Nanobody variants against a Bradyrhizobium RNA polymerase alpha C-terminal domain-containing protein

The target was a Bradyrhizobium protein annotated as containing a DNA-directed RNA polymerase subunit alpha C-terminal domain. The sequence used may represent a single domain of it.

Target sequence: MSELEPTPELPDKTPTREIRLPTRIKNVLFAAGLKTVGEVRETSDEALLSFPDFGKASVAHLRETLGPGKKPA

The binder was a 120-residue nanobody (VHH), which started as: QVQLVESGGALVQPGGSLRLSCAASGRTFSIKSMRWYRQAPGKEREWVAAINSSESDTLYEDSVKGRFTISRDDARNTVYLQMNSLKPEDTAVYYCAALARDSSPFYVYWGQGTQVTVSS

Modelled complex:
């Protein structure tokens, strides 16, 4: 079984473990406890930037591939 | 809302060990992960270690791998950082942080920090 291509159309309940993302990024999301695409979309850019090895480029990649995030608080 | 309190920071000689604690209170059921950061004087804050709340997945910054261990005590809502083989470059204020959903969206909550000093 192959991993799912990350697209903005993925349902929010899609498990992050099933998505084709770089292994380093998936490990960071797992350690952060973000188990679904919806949770990633609901996490603010500020919170994502606080994650290990997450800089502006990594956040931009997630938003390009999974769709725009929720507005910051 | 989530509150975090760090403890265990101290002055220690190179090669020594310390265990830091981070006790969480408030709406702790909303916590997705806990993590440690550190900030040395005049430097940017850097992450150190992270652990998720339900599956014990851990992640470490390369310079601390093999020396530091993050762990959880779910019954006490406490996360620990065991620091071994301490070096002067480990000197910093260590902060505990939690990613939690108190309401939408998810936020990062920070503790006040605990000072670790490694000096001969």
């Amino acid at each position: 079984m192959s991993e799912l291509e990350p697209t903005p159309e993925l349902p929010d309940k899609t498990p992050t473990r099933e998505i084709r993302l770089p292994t380093r990024i998936k490990n960071v999301l797992f350690a952060a406890g973000l188990k679904t695409v919806g949770e990633v979309r609901e996490t603010s850019d500020e919170a994502l930037l606080s994650f290990p090895d997450f800089g502006k480029a990594s956040v931009a990649h997630l938003r390009e591939t999974l769709g725009p995030g929720k507005k910051p608080a | 809302q989530v509150q975090l309190v760090e403890s265990g920071g101290a002055l220690v000689q190179p090669g020594g060990s310390l265990r830091l604690s981070c006790a969480a209170s408030g709406r702790t059921f909303s916590i997705k992960s806990m993590r440690w950061y550190r900030q040395a004087p005049g430097k940017e804050r850097e992450w150190v270690a992270a652990i998720n709340s339900s599956e014990s997945d851990t992640l470490y910054e390369d310079s601390v791998k093999g020396r530091f261990t993050i762990s959880r005590d779910d019954a006490r809502n406490t996360v620990y950082l065991q620091m071994n083989s301490l070096k002067p470059e480990d000197t910093a204020v260590y902060y505990c942080a939690a990613l939690a959903r108190d309401s939408s969206p998810f936020y990062v909550y920070w503790g006040q920090g605990t000072q670790v000093t490694v000096s001969s």

Numbering runs sequentially along each chain and follows no antibody scheme. The site lay mostly between target N27 and P52. It comprised a largely nonpolar helical patch (V28, F30, A31, A32), a loop (G33, L34, K35), an acidic stretch (E39, E42) and the surface from T43 to P52. The nanobody met it with all three CDR loops and some framework residues. Nothing was measured: every structure and every effect on binding was a model's prediction.

Step 1. The edits were S33W in CDR1 and E55D in CDR2. Binder S33 had rested on target A32 and hydrogen-bonded to its backbone, while binder E55 had formed a salt bridge with target K35. With both engineered in, the nanobody was predicted to be a looser partner than the starting design, which was retained. No reliable binding arrangement emerged. Tryptophan was plausibly too bulky so near the target backbone, though the pairing left the cause open.

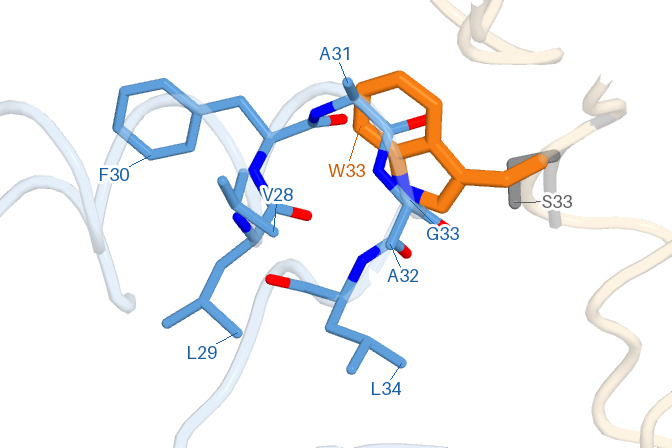
S33W overlaid on the earlier design's pose, with the old side chain gray, the new one orange and target V28 through L34 blue. Only one of the repeated predictions is pictured each time, with dashes for its possible hydrogen bonds; the text follows the consensus of the predictions, so the two can differ.

Step 2. L99R changed a CDR3 leucine that had lain against target A32, L34 and F51. The predicted outcome was a decline in binding, so the starting design stayed. The variant could not be placed with confidence, probably because this nonpolar cluster offered nothing to offset the burial of a charge.

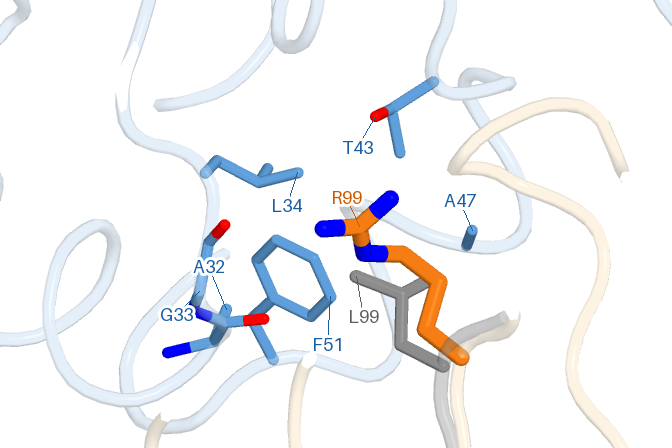
L99R overlaid on the earlier design's pose, near target A32, L34 and F51.

Step 3. D57F replaced a CDR2 aspartate that had only grazed target F30 and A31. Set against the starting design, the variant was computed to be superior, and it became the best design so far. Binder F57 packed against both residues, and binder E55 gained contact with target F30. The ring likely covered a nonpolar patch that a carboxylate had suited poorly.

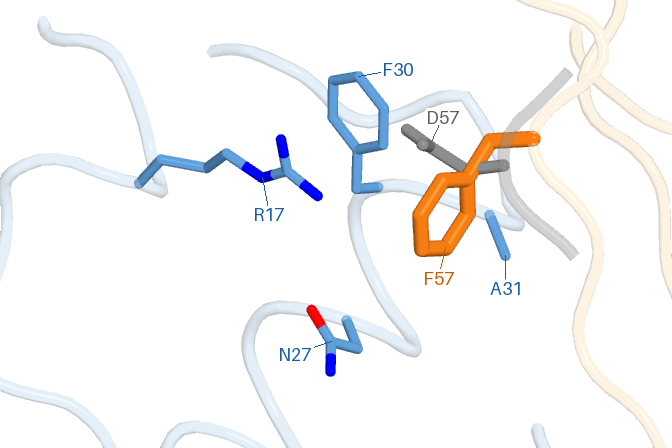
D57F beside target R17, N27, F30 and A31.

Step 4. F57W enlarged the binder ring lying on target F30 and A31. With it in place, the nanobody was predicted to underperform the best design so far, and F57 was kept. Tryptophan reached the same residues, but binder E55 lost its contact with target F30, suggesting that the larger ring disturbed its neighbour without adding useful packing.

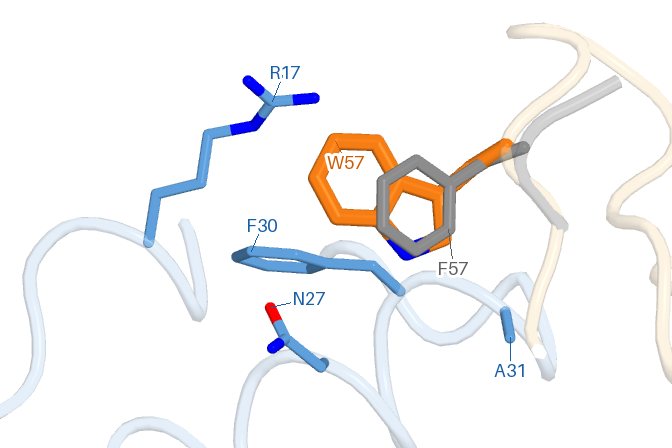
F57W beside target R17, N27, F30 and A31.

Step 5. E55R and F57L were made together. Binder E55 had touched target F30 and paired with K35, and binder F57 had covered target F30 and A31. The nanobody bearing both was predicted to engage far less tightly than the best design so far and was dropped. Its placement was uncertain. Repulsion from target K35, loss of the aromatic ring, or both could have been responsible.

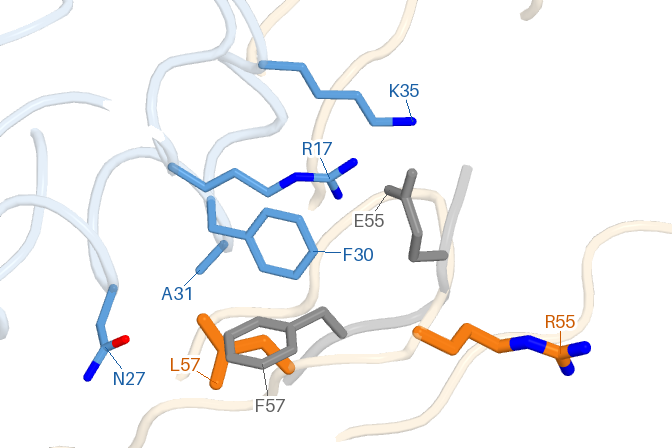
E55R and F57L with target F30, A31 and K35.

Step 6. N52L altered a CDR2 asparagine that had hydrogen-bonded to the backbone of target F30, rested on A31 and shared a main-chain hydrogen bond with it. Leucine made the nanobody a far looser predicted partner than the best design so far, so N52 stayed. No dependable complex was obtained. Leucine is similar in size but has no polar side-chain group, which pointed to the lost hydrogen bond.

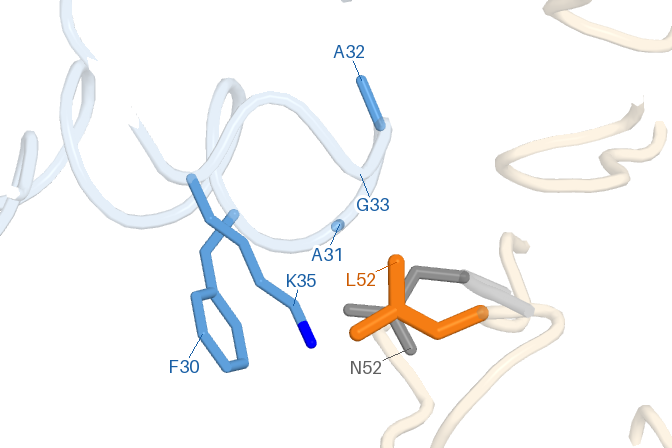
N52L with target F30 through G33 and K35.

Step 7. N52R put a long, charged side chain in place of the same asparagine, next to target F30 and A31. The computed result was a steep decline from the best design so far, and the edit was discarded. The binding geometry was unresolved. Arginine can donate hydrogen bonds, but it probably overshot the backbone that asparagine reached.

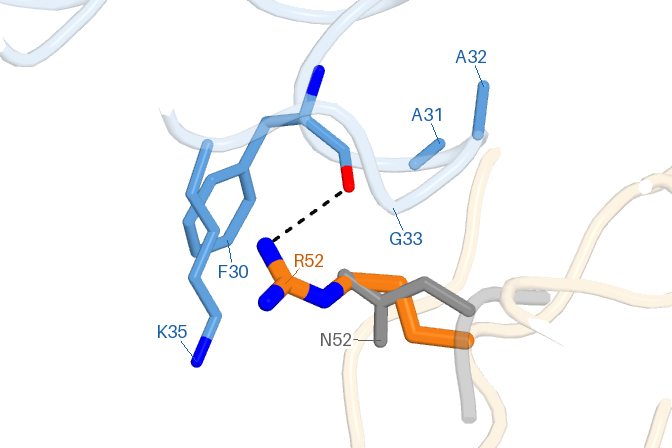
N52R with target F30 through G33 and K35.

Step 8. E55I exchanged the binder glutamate that had touched target F30 and paired with K35. Compared with the best design so far, its predicted binding was inferior, and E55 remained. Isoleucine still touched target F30, but the salt bridge disappeared, as did the hydrogen bond from binder S54 to target K35. Binder R35 gained a hydrogen bond to target S50 and binder F57 reached target N27, apparently too little compensation.

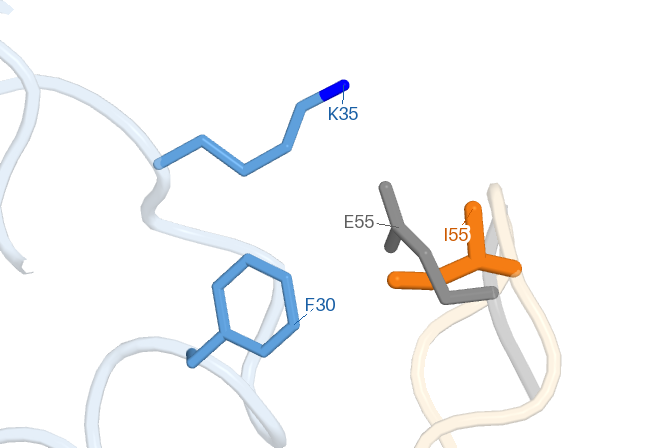
E55I with target F30 and K35.

Step 9. S104R and V108K changed CDR3. Binder S104 had skimmed target E42 and the K70 to A73 tail, while binder V108 had sat on target A47. With both in place, the nanobody fell far short of the best design so far in the prediction, and neither was kept. No trustworthy pose resulted. Lysine may have spoiled a nonpolar contact, or arginine may have been repelled by the tail's lysines.

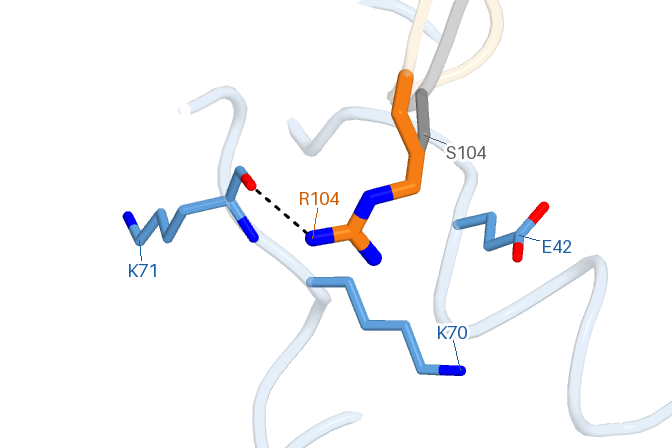
S104R with target E42, K70 and K71.

Step 10. N52M substituted methionine for the binder asparagine bonded to the backbone of target F30 and A31. This variant was expected to bind far less tightly than the best design so far and was set aside. It had no well-defined placement. Flexibility apparently could not stand in for a short polar side chain.

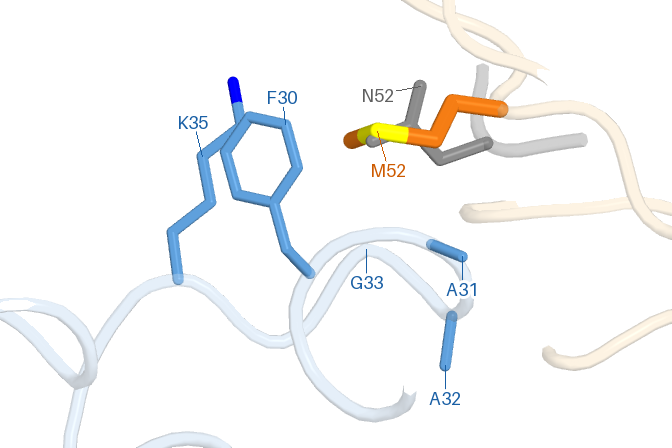
N52M with target F30 through G33 and K35.

Step 11. N52W brought an aromatic side chain to that same contact with target F30 and A31. Once it was engineered in, the nanobody was modelled as a far looser partner than the best design so far, and N52 again stayed. The complex was uncertain, but the indole was likely too large to reproduce asparagine's close approach.

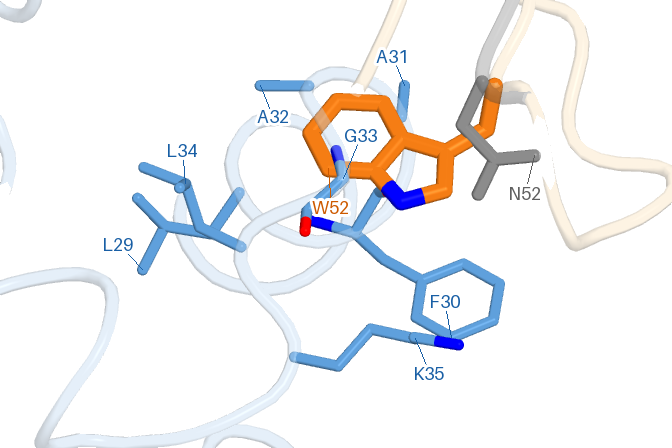
N52W overlaid on the earlier design's pose, near target L29 through K35.

Step 12. S33N changed the binder serine that had rested on target A32 and bonded to its backbone. The predicted outcome was a large decline from the best design so far, so S33 was retained. No convincing arrangement was found. Since even a modestly larger polar residue fared badly, space here was probably tight, consistent with step 1.

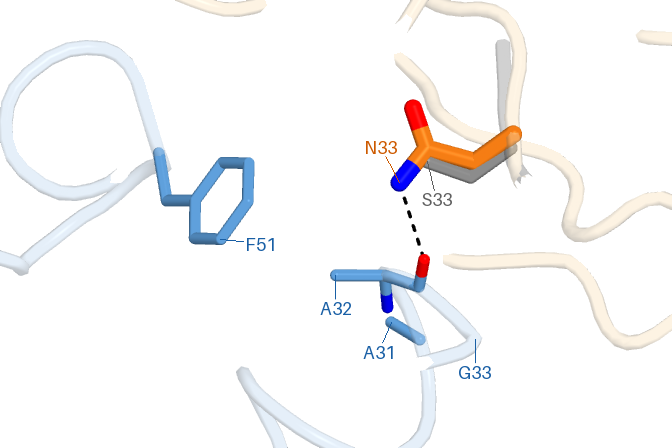
S33N with target A31, A32, G33 and F51.

Step 13. F106H edited a CDR3 residue that had contacted target L34, E39, E42 and T43, with its main chain hydrogen-bonded to E42 and S44. Set against the best design so far, predicted binding was about the same, and F106 stayed. Histidine kept the main-chain bonds and the packing on target E42 and T43, added hydrogen bonds to both, and lost L34 and E39. Polar gains may have balanced packing losses.

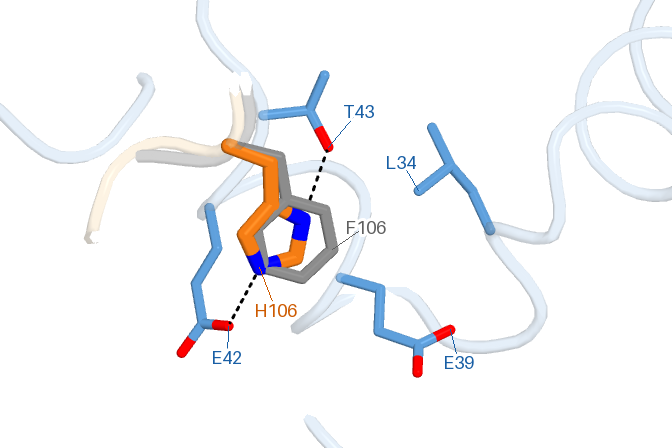
F106H with target L34, E39, E42 and T43.

Step 14. F106K replaced the same binder ring amid target L34, E39, E42 and T43. With lysine in place, the nanobody was predicted to underperform the best design so far by a wide margin, and the edit was dropped. Its pose could not be established. Despite the nearby glutamates, the position may have been too enclosed for a charge.

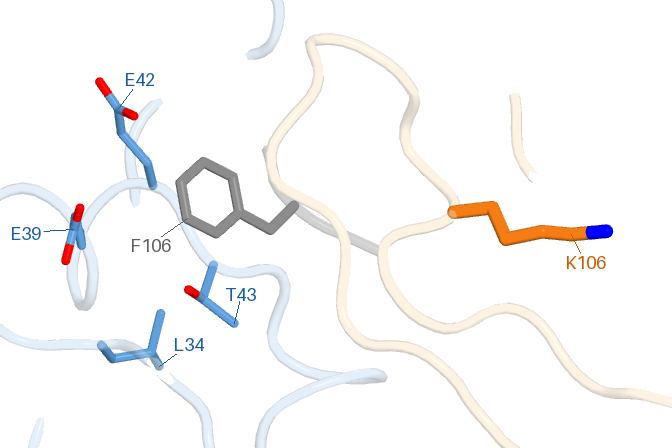
F106K overlaid on the earlier design's pose, near target L34, E39, E42 and T43.

Step 15. F106I put a branched aliphatic side chain where the ring had met target L34, E39, E42 and T43. The nanobody bearing it was predicted to engage far more tightly than the best design so far, and took its place. Isoleucine preserved the main-chain bonds and packed on target E39 and T43. Binder L99 gained target A47, while binder P105 lost target S44. A compact side chain may have let the loop settle better, although the contacts did not explain so large a gain.

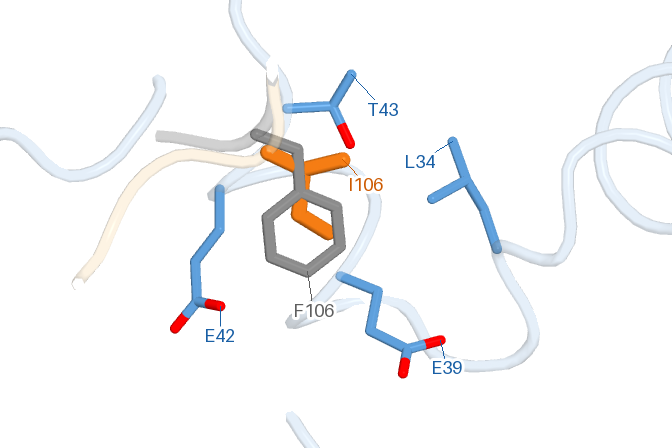
F106I with target L34, E39, E42 and T43.

Step 16. E55D was combined with P105G. Binder E55 had touched target F30 and paired with K35, and binder P105 had only brushed target E42. The computed outcome was an improvement, and both edits entered the best design so far. Aspartate kept glutamate's contacts, and glycine remained peripheral. Binder I106 added packing on target L34 and E42, while binder L99 lost target A47. A shorter acid or a freer CDR3 could have helped, but neither was tested alone.

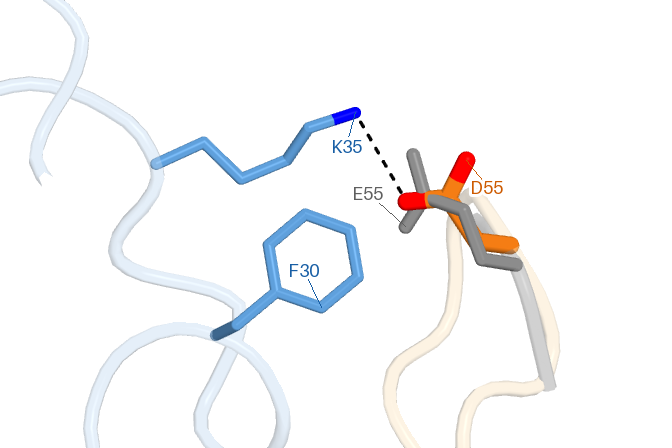
E55D with target F30 and K35.

Step 17. R35Y and L59M changed CDR1 and CDR2. Binder R35 had lain against target F51, and binder L59 against target N27, V28 and A31. Against the best design so far, modelled binding was inferior, and neither edit was kept. Tyrosine made only glancing contact, and methionine retained just target A31. Binder Y37 and S104 lost their packing on target S50 and P72 respectively, and binder N52 lost its main-chain bond to target A31. These scattered losses suggested a shifted fit, attributable to either edit or both.

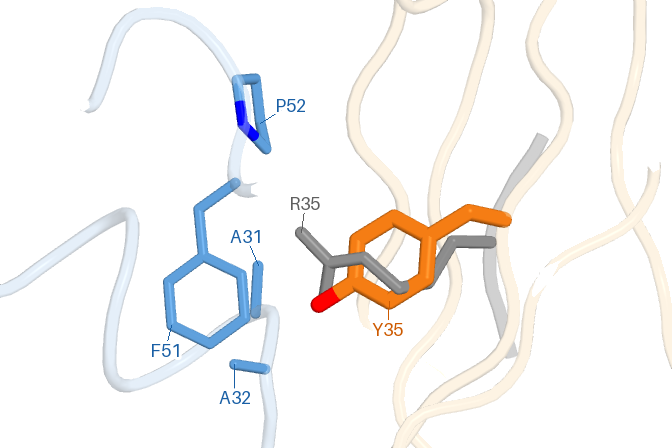
R35Y with target A31, A32, F51 and P52.

Step 18. S54Q lengthened a CDR2 residue that had hydrogen-bonded to target K35. With it in place, the nanobody roughly matched the best design so far in predicted binding, so S54 stayed. Glutamine made the same bond, probably because the flexible lysine could accommodate either partner.

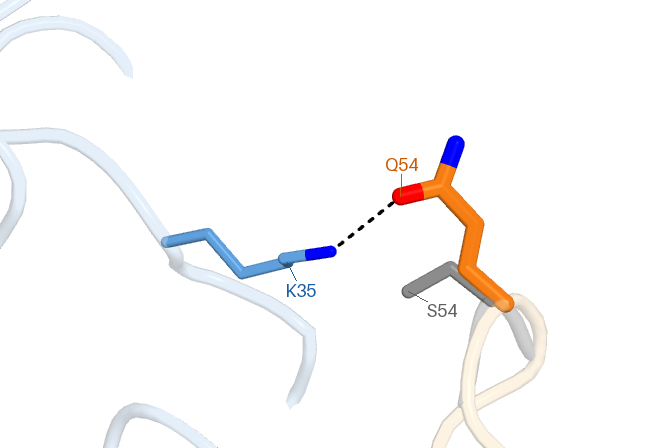
S54Q with target K35.

The best design overall was that of step 16, which differed from the start by E55D, D57F, P105G and F106I. Its predicted binding ranked far above the starting design's, and its interface was modelled with confidence.

Final sequence: QVQLVESGGALVQPGGSLRLSCAASGRTFSIKSMRWYRQAPGKEREWVAAINSSDSFTLYEDSVKGRFTISRDDARNTVYLQMNSLKPEDTAVYYCAALARDSSGIYVYWGQGTQVTVSS

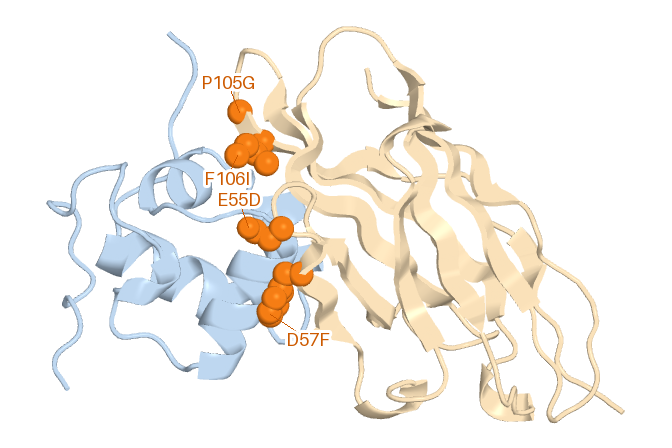
The whole final complex, with the target pale blue, the binder pale orange and the side chains that differ from the start as orange spheres.

Along the backbone of target F30 to A32, the predictions favored short hydrogen-bonding side chains, namely binder S33 and N52. Every variant that replaced either ranked lower. On the nonpolar face of target F30 and A31, they preferred phenylalanine at binder position 57 to aspartate or tryptophan. Target K35 was best served by an acid at binder position 55, with either serine or glutamine at 54.

In CDR3, the predictions favored nonpolar packing from binder L99 against target A32, L34 and F51, and especially from isoleucine at binder position 106, whose main chain bonded to target E42 and S44. Support for binder G105, and for keeping R35, L59 and V108, came only from paired edits. Binder K32 and R101 formed salt bridges with target E39 and E42, and framework Y37, W47 and W110 covered target S50 and P52, but none was varied. The changes to avoid, by these predictions, were added bulk at binder position 33, replacement of N52, loss of the acid at 55, and positive charge at 99 or 106, even with acidic target residues close by.